Mutations in a minibinder against a Paenibacillus DUF4178 protein

The target was a DUF4178 domain-containing protein from Paenibacillus. Its binding site combined an exposed strand edge, a patch of aromatic side chains and a loop bearing polar and charged residues. The binder was a 64-residue minibinder. All structures and outcomes described here were computed, not measured.

Target sequence: MYSCIHCGSVYLRKTDADKCVDQEVETPLIEVGKLLIDHSYDRETVIRCFSIKKAGHEISYQFEWLEPEGNEWKYVFTVNSNRCLKDHFSEQI

Starting binder sequence: GSNKITINSFLVLTDDGSYDVKLIVETPKGGLKEFIFKTEKEADEAIEKIKKRTDKPVEVINHN

Predicted complex (target, then binder):
């Protein structure tokens, strides 16, 4: 049995495991503490990255968002993969 | 594309036998945001705040 060193998927054949290992492995696009503008909703929301973790071949980001009325960081959410991050990233005007 | 926000709500059994509430929020841009709450009240409050941030229809689907 052969496994991918990145995601731990198990394969019967070494060649299948090698194909998994050769797939792109993401690297972080931002660092912890980064402030972004979240454009998912019609009203813009400020979010702050507070955790970055490797999730197999992808990066898992955790953000908090600033509640407009109280100026407090509330509601933690997770965004997986750099592609999903781009939906929230630098698309602000 | 859809011009709506979809929120799928799930009860998730934890190690101690209690349930968390998980929200999967889909936006028109295709991004997925995952929220975890300890109570349905907290999840409902988050849903209301999301509704206040958008003029788009918000569809909430409960999978409990």
């Amino acid at each position: 049995m052969y496994s991918c060193i990145h995601c731990g998927s198990v394969y019967l054949r070494k060649t299948d495991a090698d194909k998994c290992v050769d797939q792109e492995v993401e690297t972080p696009l931002i660092e912890v503490g980064k402030l972004l503008i979240d454009h998912s909703y019609d009203r813009e929301t400020v979010i702050r990255c507070f955790s970055i973790k490797k999730a197999g071949h992808e990066i898992s980001y955790q953000f908090e968002w600033l509640e407009p009325e109280g100026n407090e960081w509330k509601y933690v959410f997770t965004v997986n993969s750099n592609r999903c991050l781009k939906d929230h990233f630098s698309e602000q005007i | 594309g859809s011009n709506k926000i979809t929120i799928n709500s799930f009860l998730v059994l934890t190690d101690d036998g209690s349930y968390d509430v998980k929200l999967i929020v889909e936006t028109p841009k295709g991004g997925l945001k995952e929220f975890i709450f300890k109570t349905e009240k907290e999840a409902d409050e988050a849903i209301e705040k999301i509704k206040k941030r958008t003029d788009k229809p918000v569809e909430v689907i409960n999978h409990n």

In the starting model, the binder's third strand made a backbone hydrogen bond with target Thr78. Its helix lay across target Tyr41, Trp65 and Tyr75, and the following loop met target Asp42. Each trial mutated the best binder so far, called the parent sequence, and was judged against it.

1. The binder received tyrosine in place of Lys29, isoleucine in place of Leu32 and glutamine in place of Phe35. Lys29 and Leu32 had only grazed the target, whereas Phe35, on the third strand, had rested against target Tyr75 and Phe77. The variant was predicted to perform far worse than the parent sequence. No reliable bound structure emerged; losing the aromatic contact was a plausible but unisolated cause.

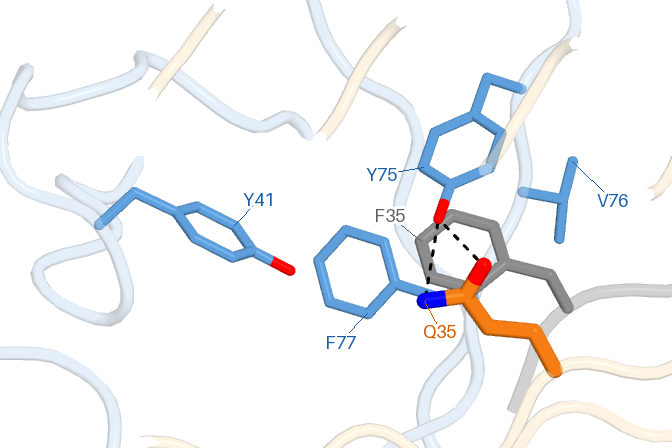
Glutamine (orange) in place of binder Phe35 (gray), with target Tyr41, Tyr75, Val76 and Phe77 (blue). The close-ups each come from a single predicted structure, whose polar contacts are dashed; the text follows the consensus of the predictions, so the two can differ.

2. Serine was put in place of Lys49, a helix residue that had lain against target Trp65 and Tyr75 and formed a salt bridge with Glu67. Predicted binding strength held about steady, and the parent sequence was kept. Serine still touched target Tyr75, and binder Phe35 gained contact with target Trp65. The salt bridge was apparently dispensable, as exposed ion pairs often are.

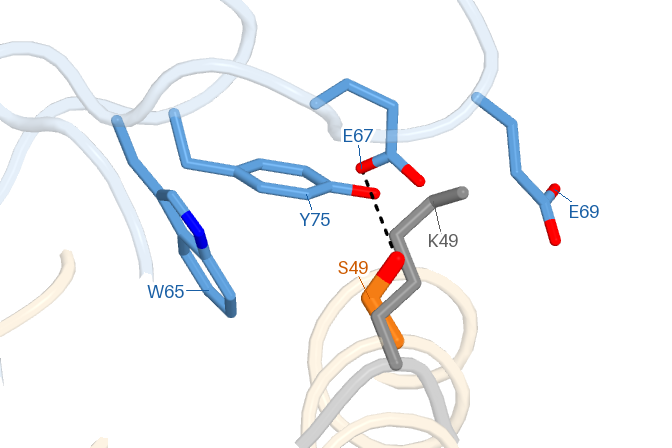
Serine in place of binder Lys49, with target Trp65, Glu67 and Tyr75.

3. Glutamate stood in place of helix residue Arg53, which had contacted target Tyr41, Arg43, Trp65 and Pro68. The change was computed to be probably neutral and was not adopted. Glutamate retained contact with target Tyr41 and Trp65 and the backbone hydrogen bonds to Asp42 and Arg43, suggesting that these mattered more than charge.

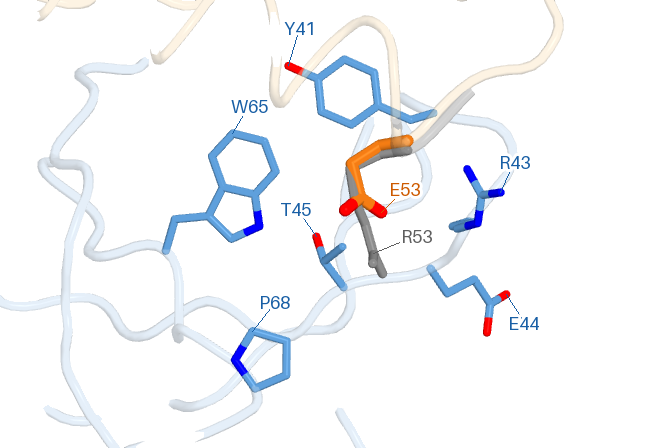
Glutamate in place of binder Arg53, with target Tyr41, Arg43 and Trp65.

4. This trial combined asparagine in place of Lys29, glutamate in place of Phe37 and tryptophan in place of Arg53. Lys29 had been peripheral, Phe37 had touched target Tyr75, and Arg53 had met target Tyr41 and Trp65. The variant performed worse than the parent sequence in prediction. Its placement was uncertain, so contacts could not explain the decline.

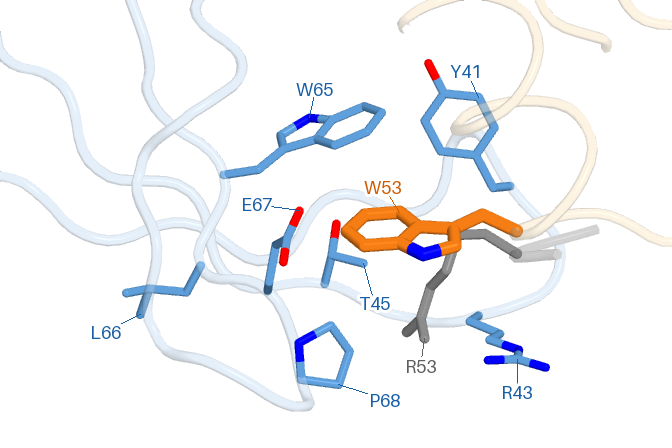
Tryptophan in place of binder Arg53, with target Tyr41, Arg43, Trp65 and Pro68.

5. The mutations were isoleucine in place of Gly30, serine in place of Ala46 and lysine in place of Arg53. Gly30 had skimmed target Asp87, while Ala46 and Arg53 had faced the aromatic patch from the helix. Predicted binding strength shrank sharply. The complex could not be modelled with confidence, and no single mutation could be blamed.

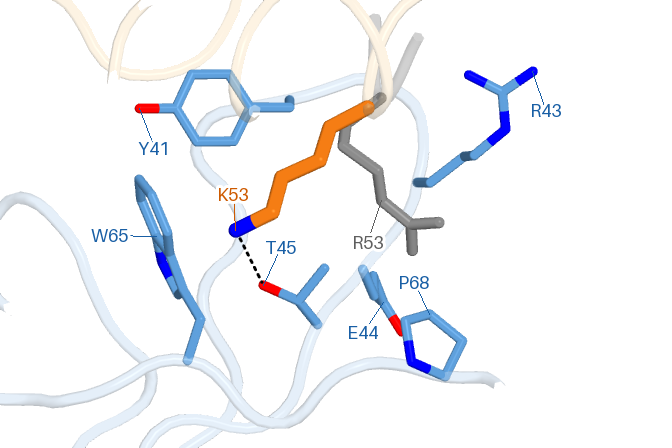
Lysine in place of binder Arg53, with target Tyr41, Arg43 and Trp65.

6. The binder carried leucine in place of Ile36, serine in place of Ala46 and asparagine in place of Lys49. Ile36 had brushed target Val76, and the other two had flanked target Tyr75. The calculation marked this as probably a worse binder. No dependable arrangement was found, although a polar serine at position 46, shared with the previous trial, may have suited the aromatic surface poorly.

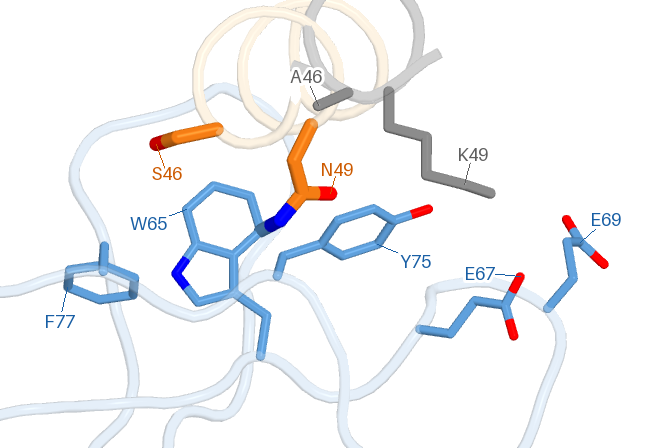
Asparagine in place of binder Lys49 and serine in place of Ala46, with target Trp65, Glu67 and Tyr75.

7. Tyrosine in place of Val25 accompanied asparagine in place of Glu34 and tryptophan in place of Lys52. Val25 and Lys52 had scarcely reached target Tyr41 and Arg43, respectively, and the Glu34 backbone had paired with target Thr78. The variant was predicted to fare far worse than the parent sequence. Its binding mode was unresolved, leaving open whether the bulky rings had crowded the interface or the fold.

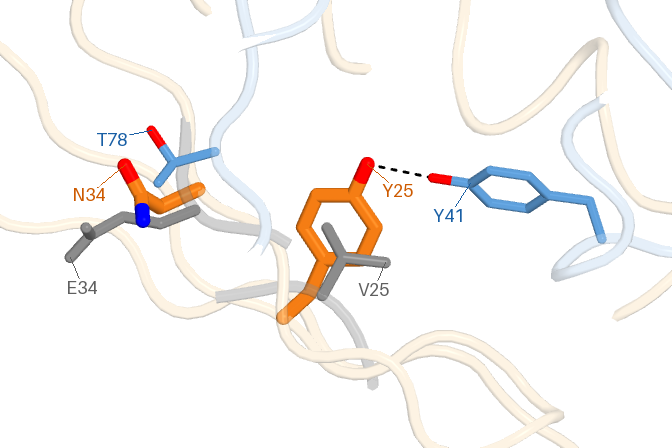
Asparagine in place of binder Glu34 and tyrosine in place of Val25, with target Tyr41 and Thr78.

8. The binder received phenylalanine in place of Thr27 and leucine in place of both Ala46 and Arg53. Thr27, on the second strand, had touched target Ser40, and the helix residues had faced the aromatic patch. Predicted binding strength grew, and this became the parent sequence. Phe27 additionally reached target Tyr41 and His88, Leu46 spanned target Trp65 and Tyr75, and Leu53 kept its backbone bonds and aromatic neighbours. Broader nonpolar coverage probably helped, though the credit could not be divided.

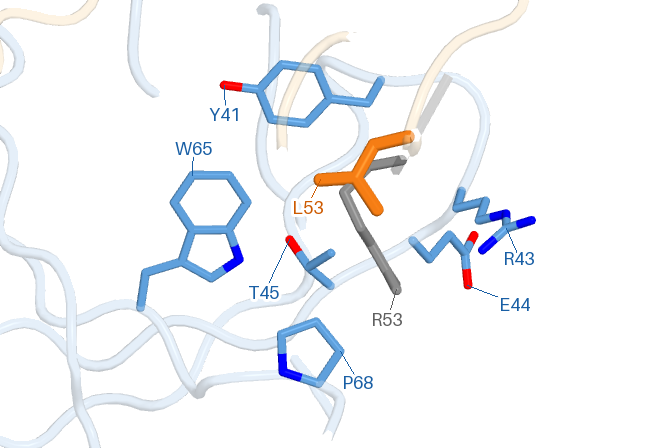
Leucine in place of binder Arg53, with target Tyr41, Arg43, Thr45 and Trp65.

9. Histidine was put in place of Phe35, which now sat against target Trp65, Val76 and Phe77. By computation, this was probably a worse binder. Histidine touched target Tyr75 and Phe77 and hydrogen-bonded to the backbone of Tyr75 and Val76, but lost Trp65. The new bonds apparently did not repay the cost of burying a more polar ring.

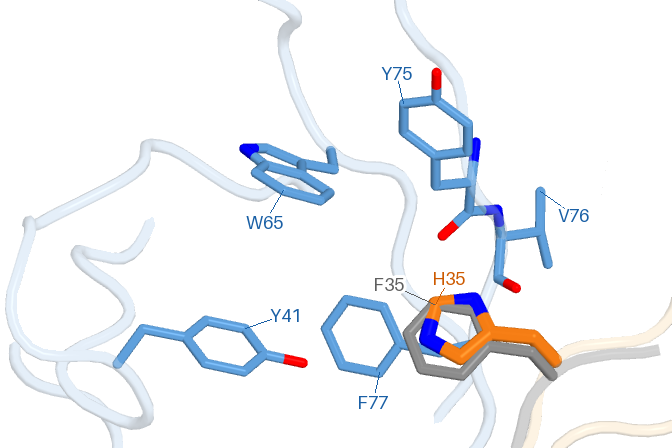
Histidine in place of binder Phe35, with target Trp65, Tyr75, Val76 and Phe77.

10. This trial combined leucine in place of Phe35, serine in place of Lys49 and glycine in place of Leu53, all former neighbours of target Trp65. Predicted performance fell far below that of the parent sequence. No trustworthy complex was obtained. Because the serine alone had been tolerated earlier, suspicion fell on the lost ring and on glycine, which offers no side chain and tends to destabilize helices.

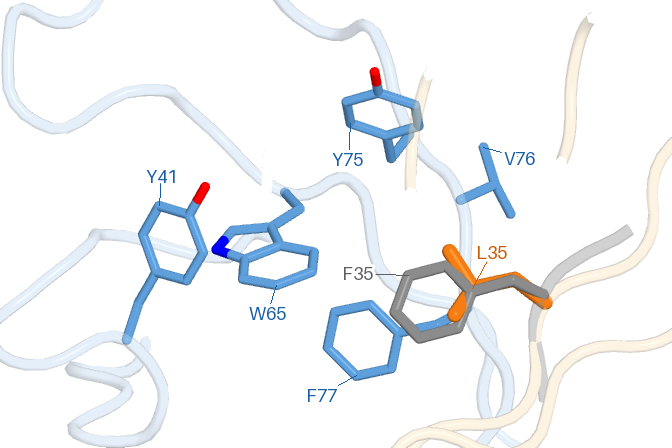
Leucine in place of binder Phe35, with target Trp65, Val76 and Phe77.

11. Threonine stood in place of Glu34, which had paired with the backbone of target Thr78 and, in this parent sequence, hydrogen-bonded to target Asn80. Modelled binding strengthened, and the mutation was carried forward. Threonine kept only the backbone bond, and small contacts shifted elsewhere. The contacts did not explain the gain, though threonine's preference for strands may have steadied the pairing.

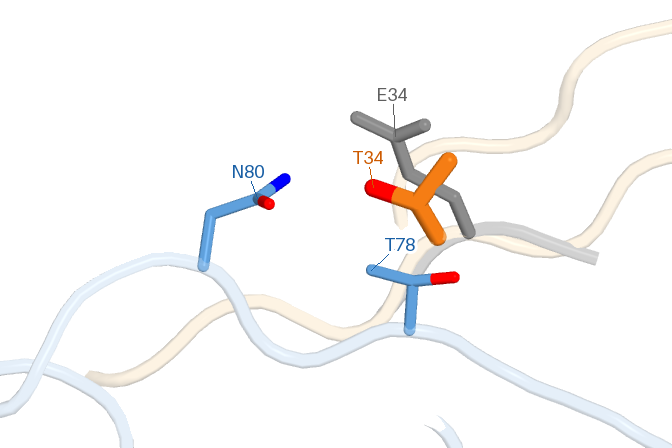
Threonine in place of binder Glu34, with target Thr78 and Asn80.

12. Leucine was put in place of Gly31, a third-strand residue whose backbone had hydrogen-bonded to target Asp87. The prediction was of a probably better binder, which became the parent sequence. Leucine nestled among target Val79, Cys84, His88 and Phe89, while the backbone of binder Pro28 gained a hydrogen bond to target His88. The side chain seemed to fill a largely nonpolar recess that glycine had left empty.

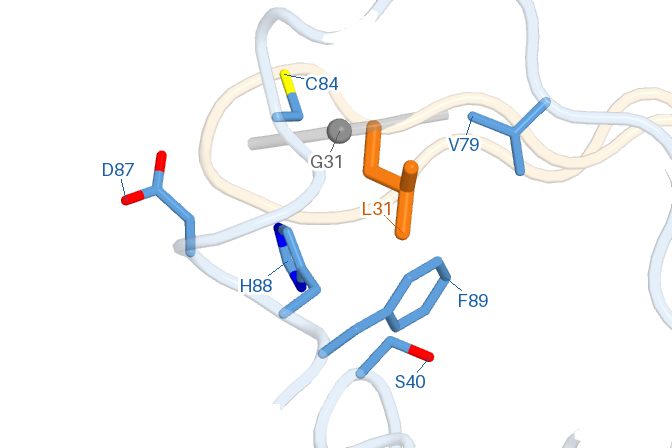
Leucine in place of binder Gly31, with target Val79, Cys84, His88 and Phe89.

13. Histidine stood in place of Lys33, which from the third strand had formed a salt bridge with target Asp38, hydrogen-bonded to Ser40 and lain along Phe77 and Phe89. The variant was predicted to perform far worse than the parent sequence. Histidine kept target Ser40 and Phe77 and added Val79, but lost Asp38 and Phe89. A shorter, mostly uncharged residue presumably could not match lysine's reach and charge.

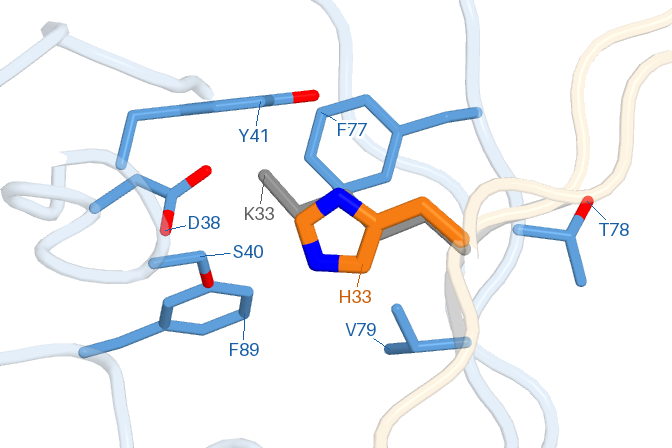
Histidine in place of binder Lys33, with target Asp38, Ser40, Phe77 and Phe89.

14. The mutations were leucine in place of Ile5 and tryptophan in place of both Lys33 and Lys49. Ile5 had by now only grazed the target, while the lysines had paired with target Asp38 and Glu67, respectively. Computed binding strength dropped steeply. Leu5 touched target Tyr41 and both tryptophans met the aromatic patch, but the salt bridges vanished. The earlier single mutations pointed to Lys33 as the likelier costly loss.

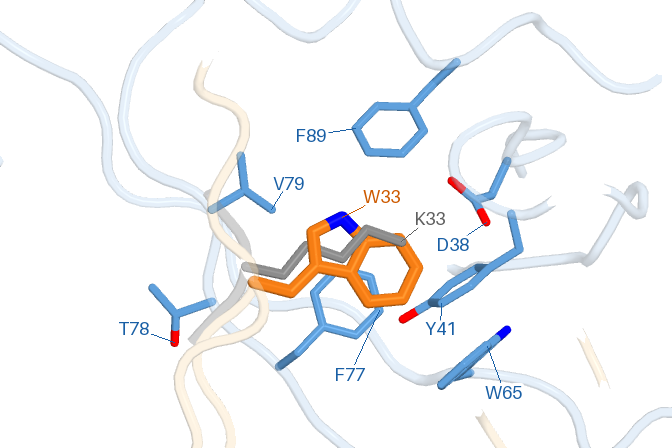
Tryptophan in place of binder Lys33, with target Asp38, Tyr41, Trp65 and Phe77.

15. The binder carried alanine in place of Leu32, glutamate in place of Phe35 and leucine in place of Lys49. Leu32 had been marginal, whereas the other two had shared target Trp65. The calculation indicated a probably much worse binder. Ala32 stayed marginal, Leu49 kept its aromatic contacts without the salt bridge, and Glu35 touched target Val76 and Phe77 but not Trp65. A charge against that nonpolar surface was a likely, though unisolated, cause.

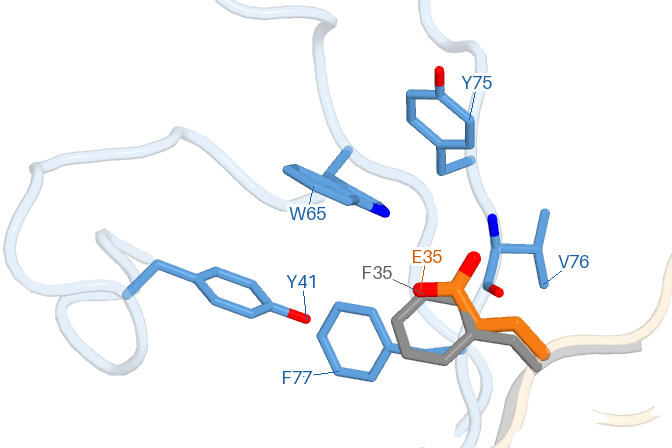
Glutamate in place of binder Phe35, with target Trp65, Val76 and Phe77.

16. Isoleucine was put in place of Leu31, which had occupied the recess lined by target Val79, Cys84, His88 and Phe89. In prediction, the variant did far worse than the parent sequence. Isoleucine reached only Cys84 and His88, and binder Pro28 and Lys29 lost their target contacts. Branching nearer the backbone probably spoiled the fit despite an equal volume.

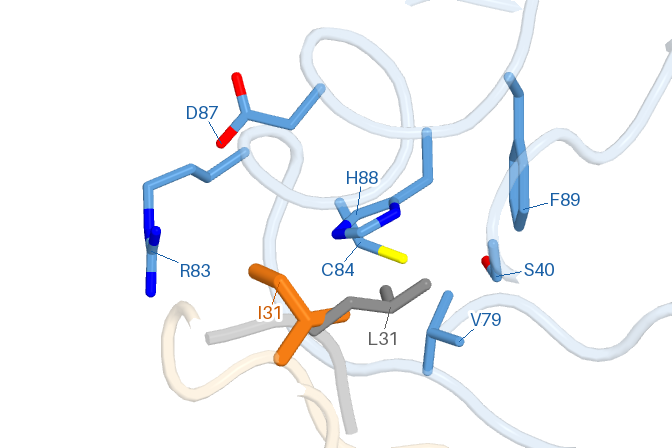
Isoleucine in place of binder Leu31, with target Val79, Cys84, His88 and Phe89.

17. Methionine stood in place of Leu31, at the same recess. Predicted binding strength shrank. Methionine likewise touched only target Cys84 and His88, and the contacts of binder Pro28 and Lys29 again disappeared. Hydrophobicity alone thus seemed insufficient without leucine's forked tip.

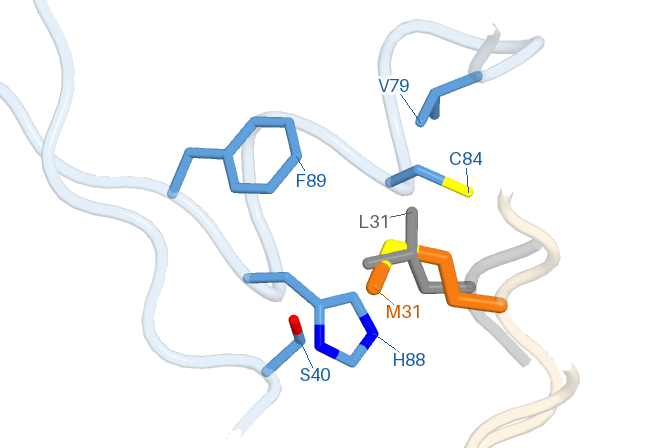
Methionine in place of binder Leu31, with target Val79, Cys84, His88 and Phe89.

18. Phenylalanine was put in place of Leu53, which had rested on target Tyr41, Arg43 and Trp65. The change was predicted to be probably neutral, and leucine stayed. The ring added target Thr45 and Pro68, but some backbone bonding was lost, and binder Phe35 and Lys49 parted from target Trp65. Gains and losses may have cancelled.

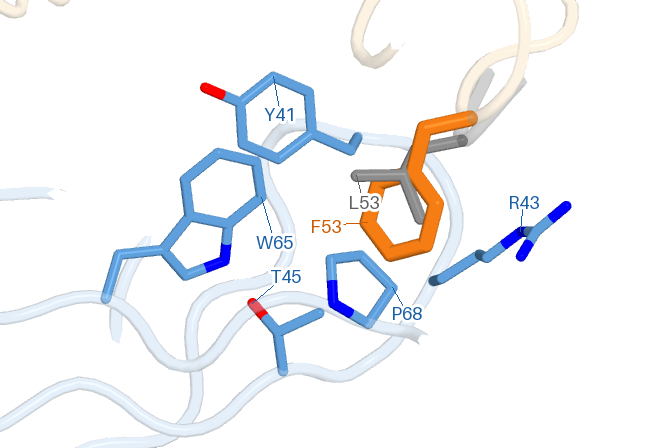
Phenylalanine in place of binder Leu53, with target Tyr41, Arg43, Thr45, Trp65 and Pro68.

19. Phenylalanine stood in place of Leu46, which had spanned target Trp65 and Tyr75. The variant was predicted to perform on par with the parent sequence, which was retained. The ring touched the same residues, suggesting that leucine already covered the available surface.

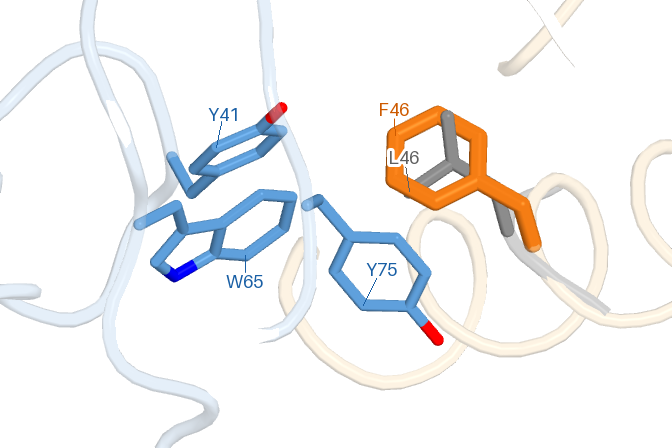
Phenylalanine in place of binder Leu46, with target Tyr41, Trp65 and Tyr75.

The best design was that of trial 12, which differed from the start by Phe27, Leu31, Thr34, Leu46 and Leu53. It was predicted to bind far better than the starting binder, with a confidently modelled interface.

Final binder sequence: GSNKITINSFLVLTDDGSYDVKLIVEFPKGLLKTFIFKTEKEADELIEKIKKLTDKPVEVINHN

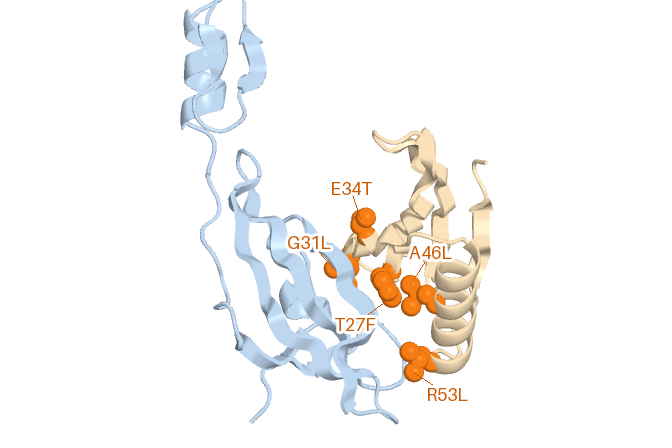
The final complex, with the target pale blue, the binder pale orange and side chains differing from the start as orange spheres.

The predictions favored a binder whose third strand paired with target Thr78 and presented three particular side chains. These were leucine at 31 for the recess around target Val79 and Phe89, lysine at 33 for target Asp38 and Ser40, and phenylalanine at 35 for target Trp65 and Phe77. Threonine was preferred to glutamate at the pairing position, 34.

Around that strand, the predictions favored nonpolar cover of target Tyr41, Trp65 and Tyr75 by binder positions 27, 46 and 53, a benefit shown only jointly. The helix was the more permissive element, accepting serine at 49, phenylalanine at 46, and glutamate or phenylalanine at 53 as single mutations. The changes to avoid, by these predictions, were a differently shaped hydrophobic residue at 31, a ring in place of the lysine at 33, and a polar or charged residue at 35.